Student: The target is secondary thiamine-phosphate synthase enzyme: MPVFTRTLSLESKGYSNMINITDQVEQVLASGGINEGIATIFVPGSTASITTIEFEPGLQQDLPRALERLAPSDASYEHDLKWGDGNGMSHIRAAVMGPGIVVPFKDKSLLLGTWQQIVLVDFDMRPRRREVIVQVLGF

The starting antibody Fv is: VH: QVQLVQSGAEVKKPGASVKVSCKAFGYTFTDYWMHWVRQAPGQGLEWVGWIDPSSGATRYAQKFQGRVTMTRDTSISTAYMELSRLRSDDTAVYYCARMPNEHTVNYEVYWGQGTMVTVSS VL: DIQMTQSPSSVSASVGDRVTIACQASQSIYSLLNWYQQRPGKAPQLLIYKAKRLQSGVPSRFSGSGSGTDFTLTINSLQPEDFATYYCQQIGMRIFTFGGGTKLEIK

Tutor: None of these binders has been made or tested, so all structures and binding effects are predictions.

Student: Numbering sequentially along the heavy chain (HC) and light chain (LC), what do HC W33Q and LC R94W do?

Tutor: This variant is expected to be a weaker binder than the start. Originally, HC Trp33 and LC Arg94 both rest against target Trp115, and the arginine forms a salt bridge with target Glu54. Glutamine offers less packing surface and tryptophan has no charge, so either could be costly, but the variant cannot be placed reliably on the target.

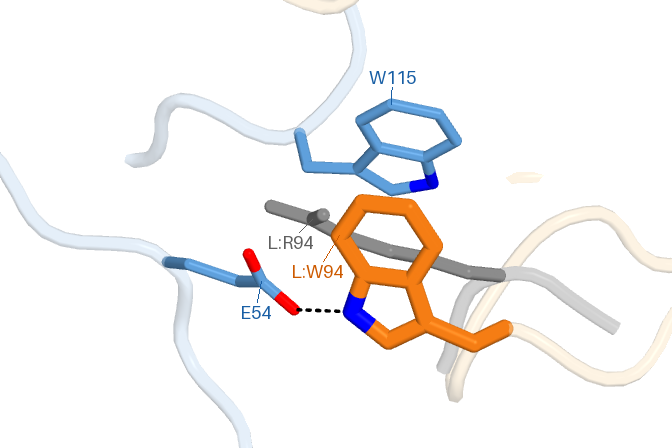
LC R94W is shown with target Glu54 and Trp115, with the old side chain gray, the new one orange and target residues blue. Only one of the repeated predictions is pictured each time, with dashes for its possible hydrogen bonds; the discussion ignores those that don't recur across predictions.

Student: What about LC K52V with LC F96S?

Tutor: The pair is predicted to be harmful. LC Lys52 only grazes target Gln27, whereas LC Phe96 lies against target Trp115. Trading that ring for a small polar serine may remove useful packing, though the new contacts are uncertain and neither mutation is isolated.

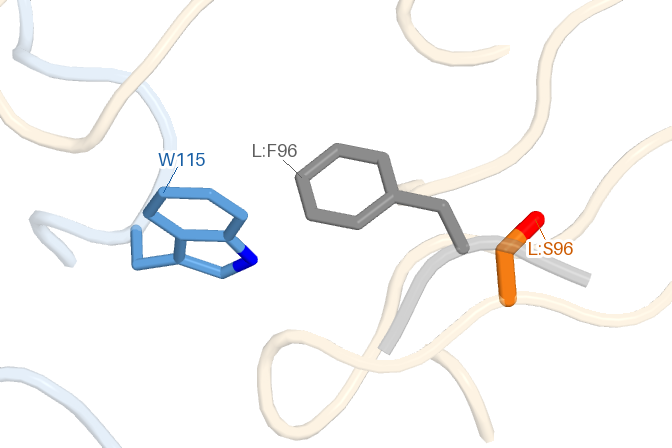
LC F96S is shown beside target Trp115.

Student: How do LC Y49N and LC K50D fare?

Tutor: They are predicted to destabilize the complex. Framework LC Tyr49 hardly reaches target Ser109, but LC Lys50 hydrogen-bonds to the backbone of target Gly113 and leans on target Thr114. No dependable arrangement emerges for the variant. Aspartate is shorter than lysine and cannot donate that bond, which may contribute.

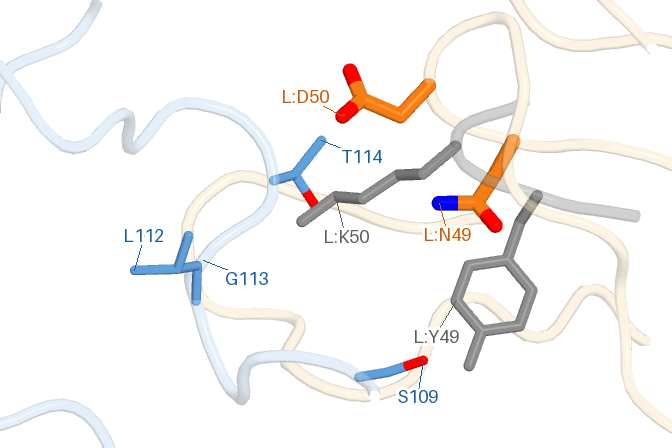
LC K50D and Y49N appear with target Ser109, Leu112, Gly113 and Thr114.

Student: And LC L32Q with LC R94F?

Tutor: That is a poorer predicted binder than the start. Both original side chains contact target Trp115. Glutamine makes LC position 32 more polar, and phenylalanine cannot form the salt bridge to target Glu54. Either might matter, but where they settle is unclear.

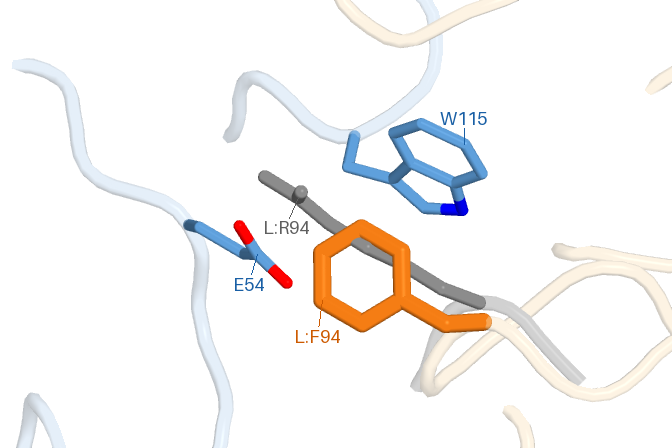
LC R94F is shown near target Glu54 and Trp115.

Student: Suppose LC L32Q comes with LC K52T instead?

Tutor: Weaker binding is again expected, with no trustworthy placement. Since LC Lys52 makes so little contact, suspicion falls on replacing the leucine beside target Trp115, although L32Q never appears alone. The start remains the best design so far.

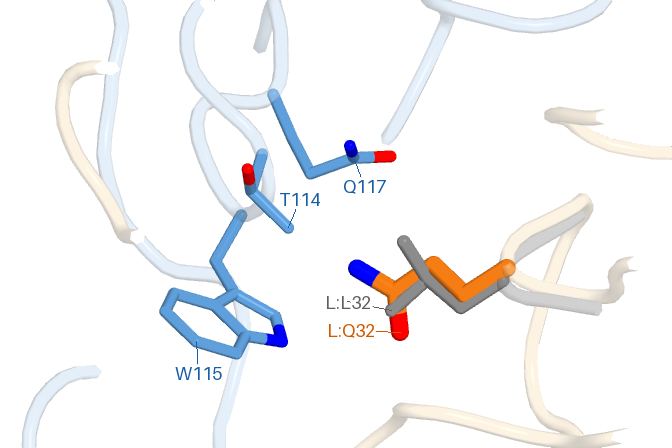
LC L32Q appears with target Thr114, Trp115 and Gln117.

Student: What does HC N101G do?

Tutor: It is predicted to be helpful and is carried forward. In this CDR-H3 position, both asparagine and glycine hydrogen-bond to target Thr114 through their backbone, so the bond needs no side chain. LC Lys50 also gains a hydrogen bond to the backbone of target Leu112. Glycine may relieve crowding or let the loop bend more comfortably.

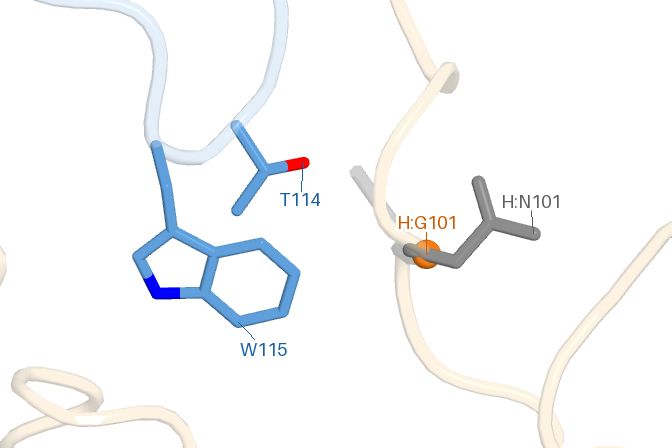
HC N101G is shown with target Thr114 and Trp115.

Student: From there, what about HC G101T and HC T104S?

Tutor: The variant is a far poorer predicted binder. In the best design so far, HC Gly101 bonds to target Thr114, while HC Thr104 only brushes target Leu112, Gly113 and Thr114. The new contacts are unresolved, but a branched threonine may not fit where glycine does.

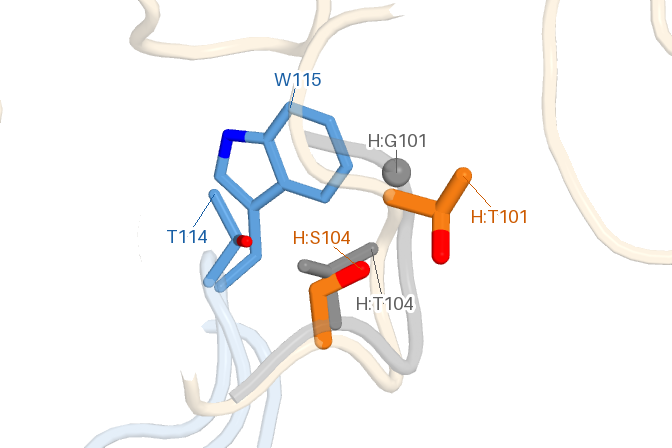
HC T104S and G101T appear beside target Thr114 and Trp115.

Student: And HC G101V with LC K52F?

Tutor: These are predicted to destabilize the complex greatly, leaving no clear binding position. LC Lys52 has no consistent contact to lose, while valine puts another branched side chain at the backbone contact with target Thr114. Crowding there is plausible, though the phenylalanine could also contribute.

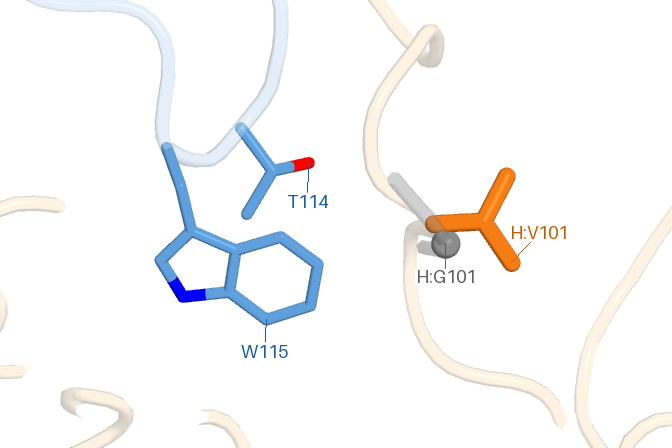
HC G101V is shown with target Thr114 and Trp115.

Student: What happens with LC K52R and LC R53K?

Tutor: This variant is expected to be a stronger binder, and both CDR-L2 mutations stay. LC Arg52 forms a salt bridge with target Asp23 that the lysine lacks. LC Lys53 preserves the old arginine's salt bridge to target Glu26, along with its hydrogen bond and packing with target Ser109. The added charge pair on this acidic helix is a likely explanation, though the mutations come together.

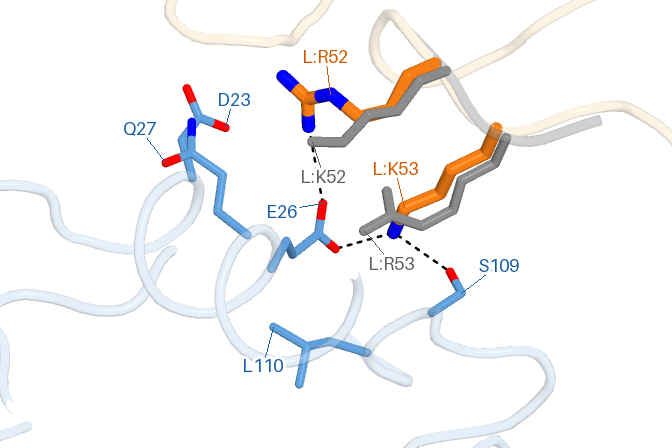
LC R53K and K52R appear with target Asp23, Glu26, Gln27, Ser109 and Leu110.

Student: How about HC D31S with LC G92Y?

Tutor: Together they are predicted to stabilize the complex, giving a new best design so far. Neither residue at HC position 31 contacts the target steadily. LC Gly92 only skims target Trp115, whereas the tyrosine hydrogen-bonds to the backbone of target Phe55 and rests on target Glu56. That may outweigh the packing lost between LC Tyr30 and target Asn20, and between LC Leu32 and target Trp115.

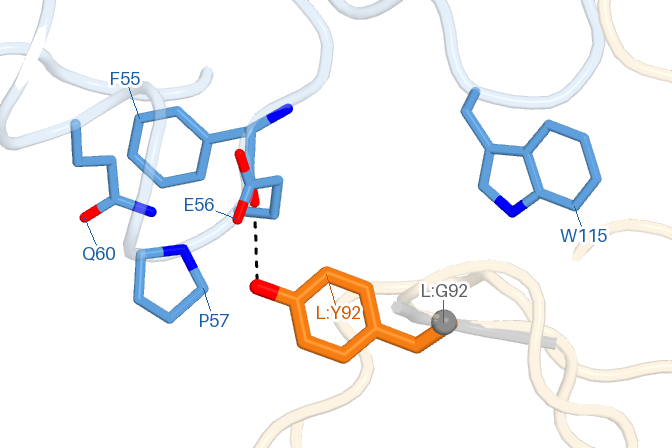
LC G92Y is shown with target Phe55, Glu56, Pro57, Gln60 and Trp115.

Student: What do LC S31E and LC R94Y do?

Tutor: They are predicted to be very harmful. LC Ser31 hydrogen-bonds to target Asp23, which could repel a glutamate, and tyrosine cannot replace the charge that LC Arg94 offers target Glu54. Both explanations are inferences, since the variant has no reliable modelled position.

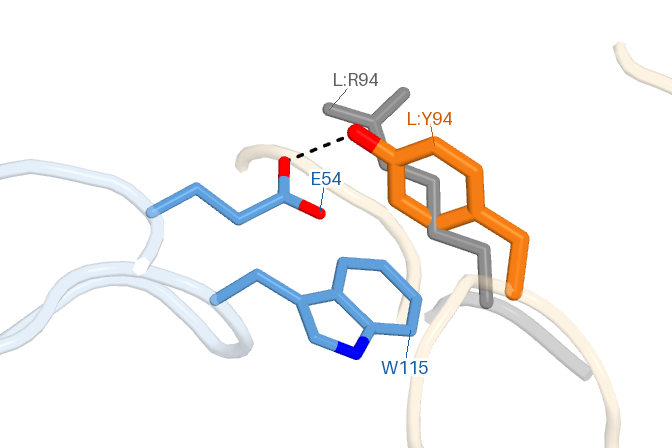
LC R94Y appears next to target Glu54 and Trp115.

Student: What if LC K53R and LC Y92G restore those starting residues?

Tutor: The result is a poorer predicted binder. LC Arg53 keeps the salt bridge to target Glu26 and the packing with target Ser109, but its hydrogen bond moves from that serine to the backbone of target Lys108. LC Gly92 gives up the contacts with target Phe55 and Glu56, which supports a role for the tyrosine without isolating it.

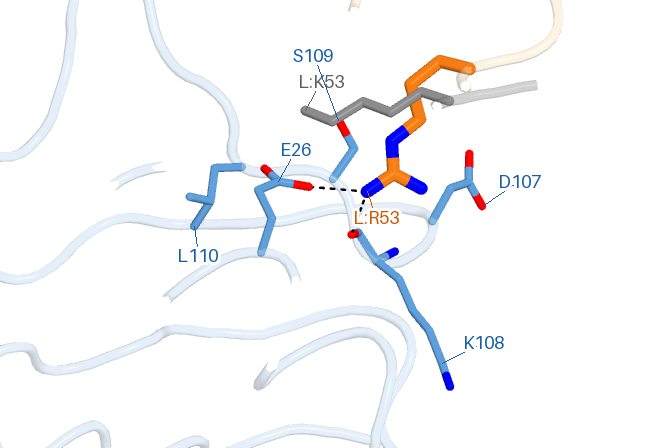
LC K53R is shown with target Glu26, Asp107, Lys108, Ser109 and Leu110.

Student: And HC T104N with LC Y30W?

Tutor: That makes a better predicted binder, so both are kept. In CDR-L1, Tyr30 lies against target Phe55, and the larger tryptophan reaches target Asn20 as well. HC Asn104 still hydrogen-bonds through its backbone to target Thr114, although the threonine's backbone-to-backbone bond is gone. The broader ring may account for the gain, but the two effects cannot be separated.

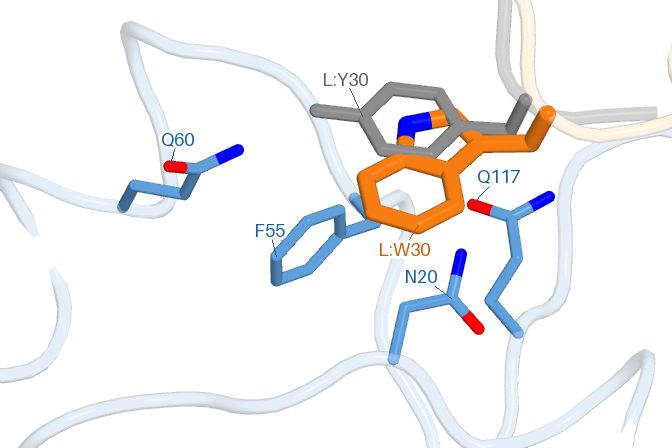
LC Y30W appears with target Asn20, Phe55, Gln60 and Gln117.

Student: How does LC L32E with LC R94F compare?

Tutor: It is expected to be a much weaker binder than the best design so far, and its placement is uncertain. LC Leu32 lightly touches target Thr114, Trp115 and Gln117, where a glutamate might be awkwardly shielded from water. Phenylalanine again removes the charge that pairs with target Glu54.

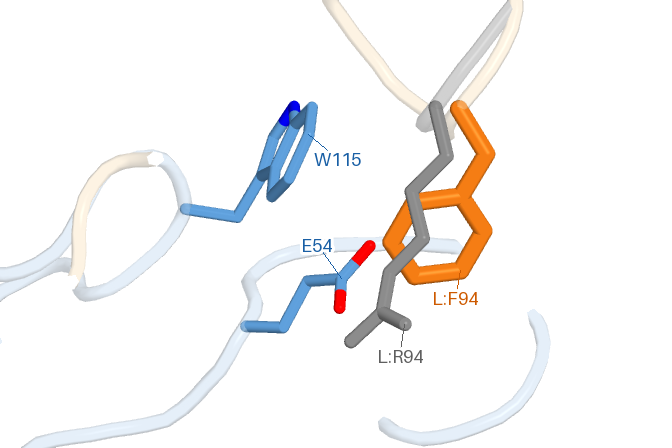
LC R94F, laid onto the earlier design's pose, is shown with target Glu54 and Trp115.

Student: What about LC S31R with LC R94G?

Tutor: This pair is predicted to destabilize the complex severely. LC Arg31 replaces serine's hydrogen bond to target Asp23 with salt bridges to target Asp23 and Glu26, but LC Arg52 loses its own bridge. LC Gly94 loses target Glu54 and scarcely reaches target Trp115, which HC Glu102 now contacts. LC Trp30 shifts from target Phe55 to Thr22 and Gln117, and LC Lys53 stops packing against target Ser109. The new bridges apparently cannot compensate for this rearrangement.

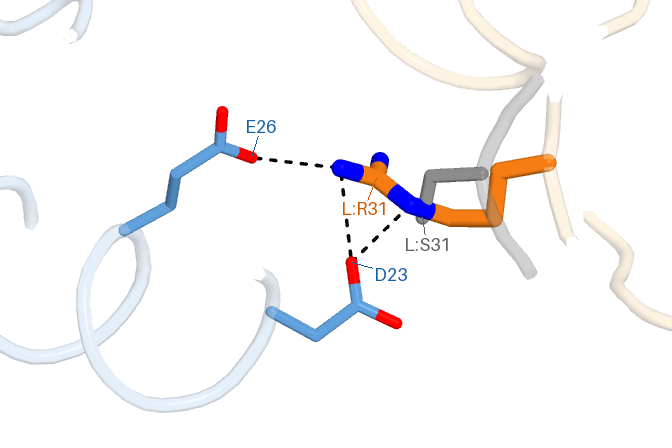
LC S31R is shown beside target Asp23 and Glu26.

Student: What does HC G101I do alone?

Tutor: It is predicted to be highly harmful. The backbone bond to target Thr114 survives, and HC Glu102 even gains a backbone bond to that residue and packing with target Trp115, so the contacts do not explain the loss. Loop strain is a possibility, consistent with glycine also faring better than asparagine and the threonine and valine variants.

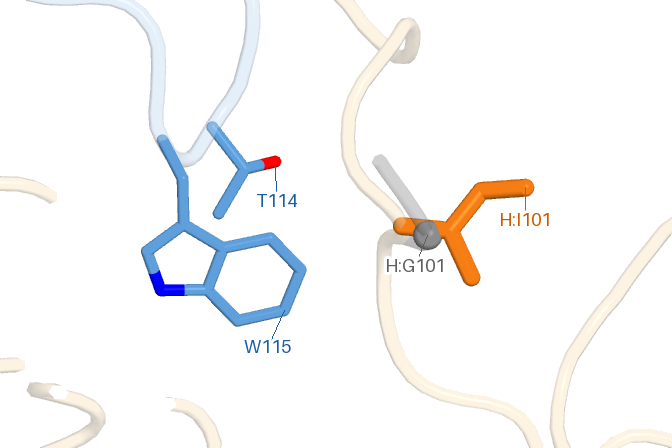
HC G101I appears with target Thr114 and Trp115.

Student: Which design is best overall?

Tutor: It carries HC D31S, N101G and T104N, with LC Y30W, K52R, R53K and G92Y. It is a far better predicted binder than the start, with moderate confidence in its modelled interface.

Its sequence is: VH: QVQLVQSGAEVKKPGASVKVSCKAFGYTFTSYWMHWVRQAPGQGLEWVGWIDPSSGATRYAQKFQGRVTMTRDTSISTAYMELSRLRSDDTAVYYCARMPGEHNVNYEVYWGQGTMVTVSS VL: DIQMTQSPSSVSASVGDRVTIACQASQSIWSLLNWYQQRPGKAPQLLIYKARKLQSGVPSRFSGSGSGTDFTLTINSLQPEDFATYYCQQIYMRIFTFGGGTKLEIK

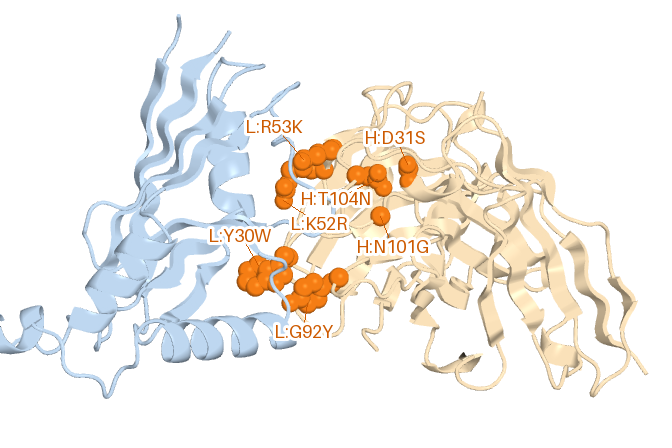
The whole final complex shows the target in pale blue and the binder in pale orange, with side chains that differ from the start as orange spheres.

Student: So what does this target want from a binder?

Tutor: The predictions favor surrounding target Trp115 with the aromatic HC Trp33 and LC Phe96 and the long, positive LC Arg94, which also pairs with target Glu54. The backbones of HC Gly101 and Asn104 hold target Thr114, and that of LC Ile91 holds target Trp115. Glycine at HC position 101 is the clearest preference, because single mutations isolate it.

Around that center, they favor a small polar LC Ser31 and positive LC Arg52 and Lys53 facing target Asp23 and Glu26, with LC Lys50 bonding to the target backbone. Large aromatics at LC positions 30 and 92 appear to suit the region around target Phe55.

They argue against branched side chains at HC position 101 and, from paired mutations only, against acidic residues at LC positions 31, 32 and 50 or polar replacements for the side chains around target Trp115. Every variant that replaces LC Arg94 is a poorer predicted binder, so that arginine is best kept, although each also carries another mutation.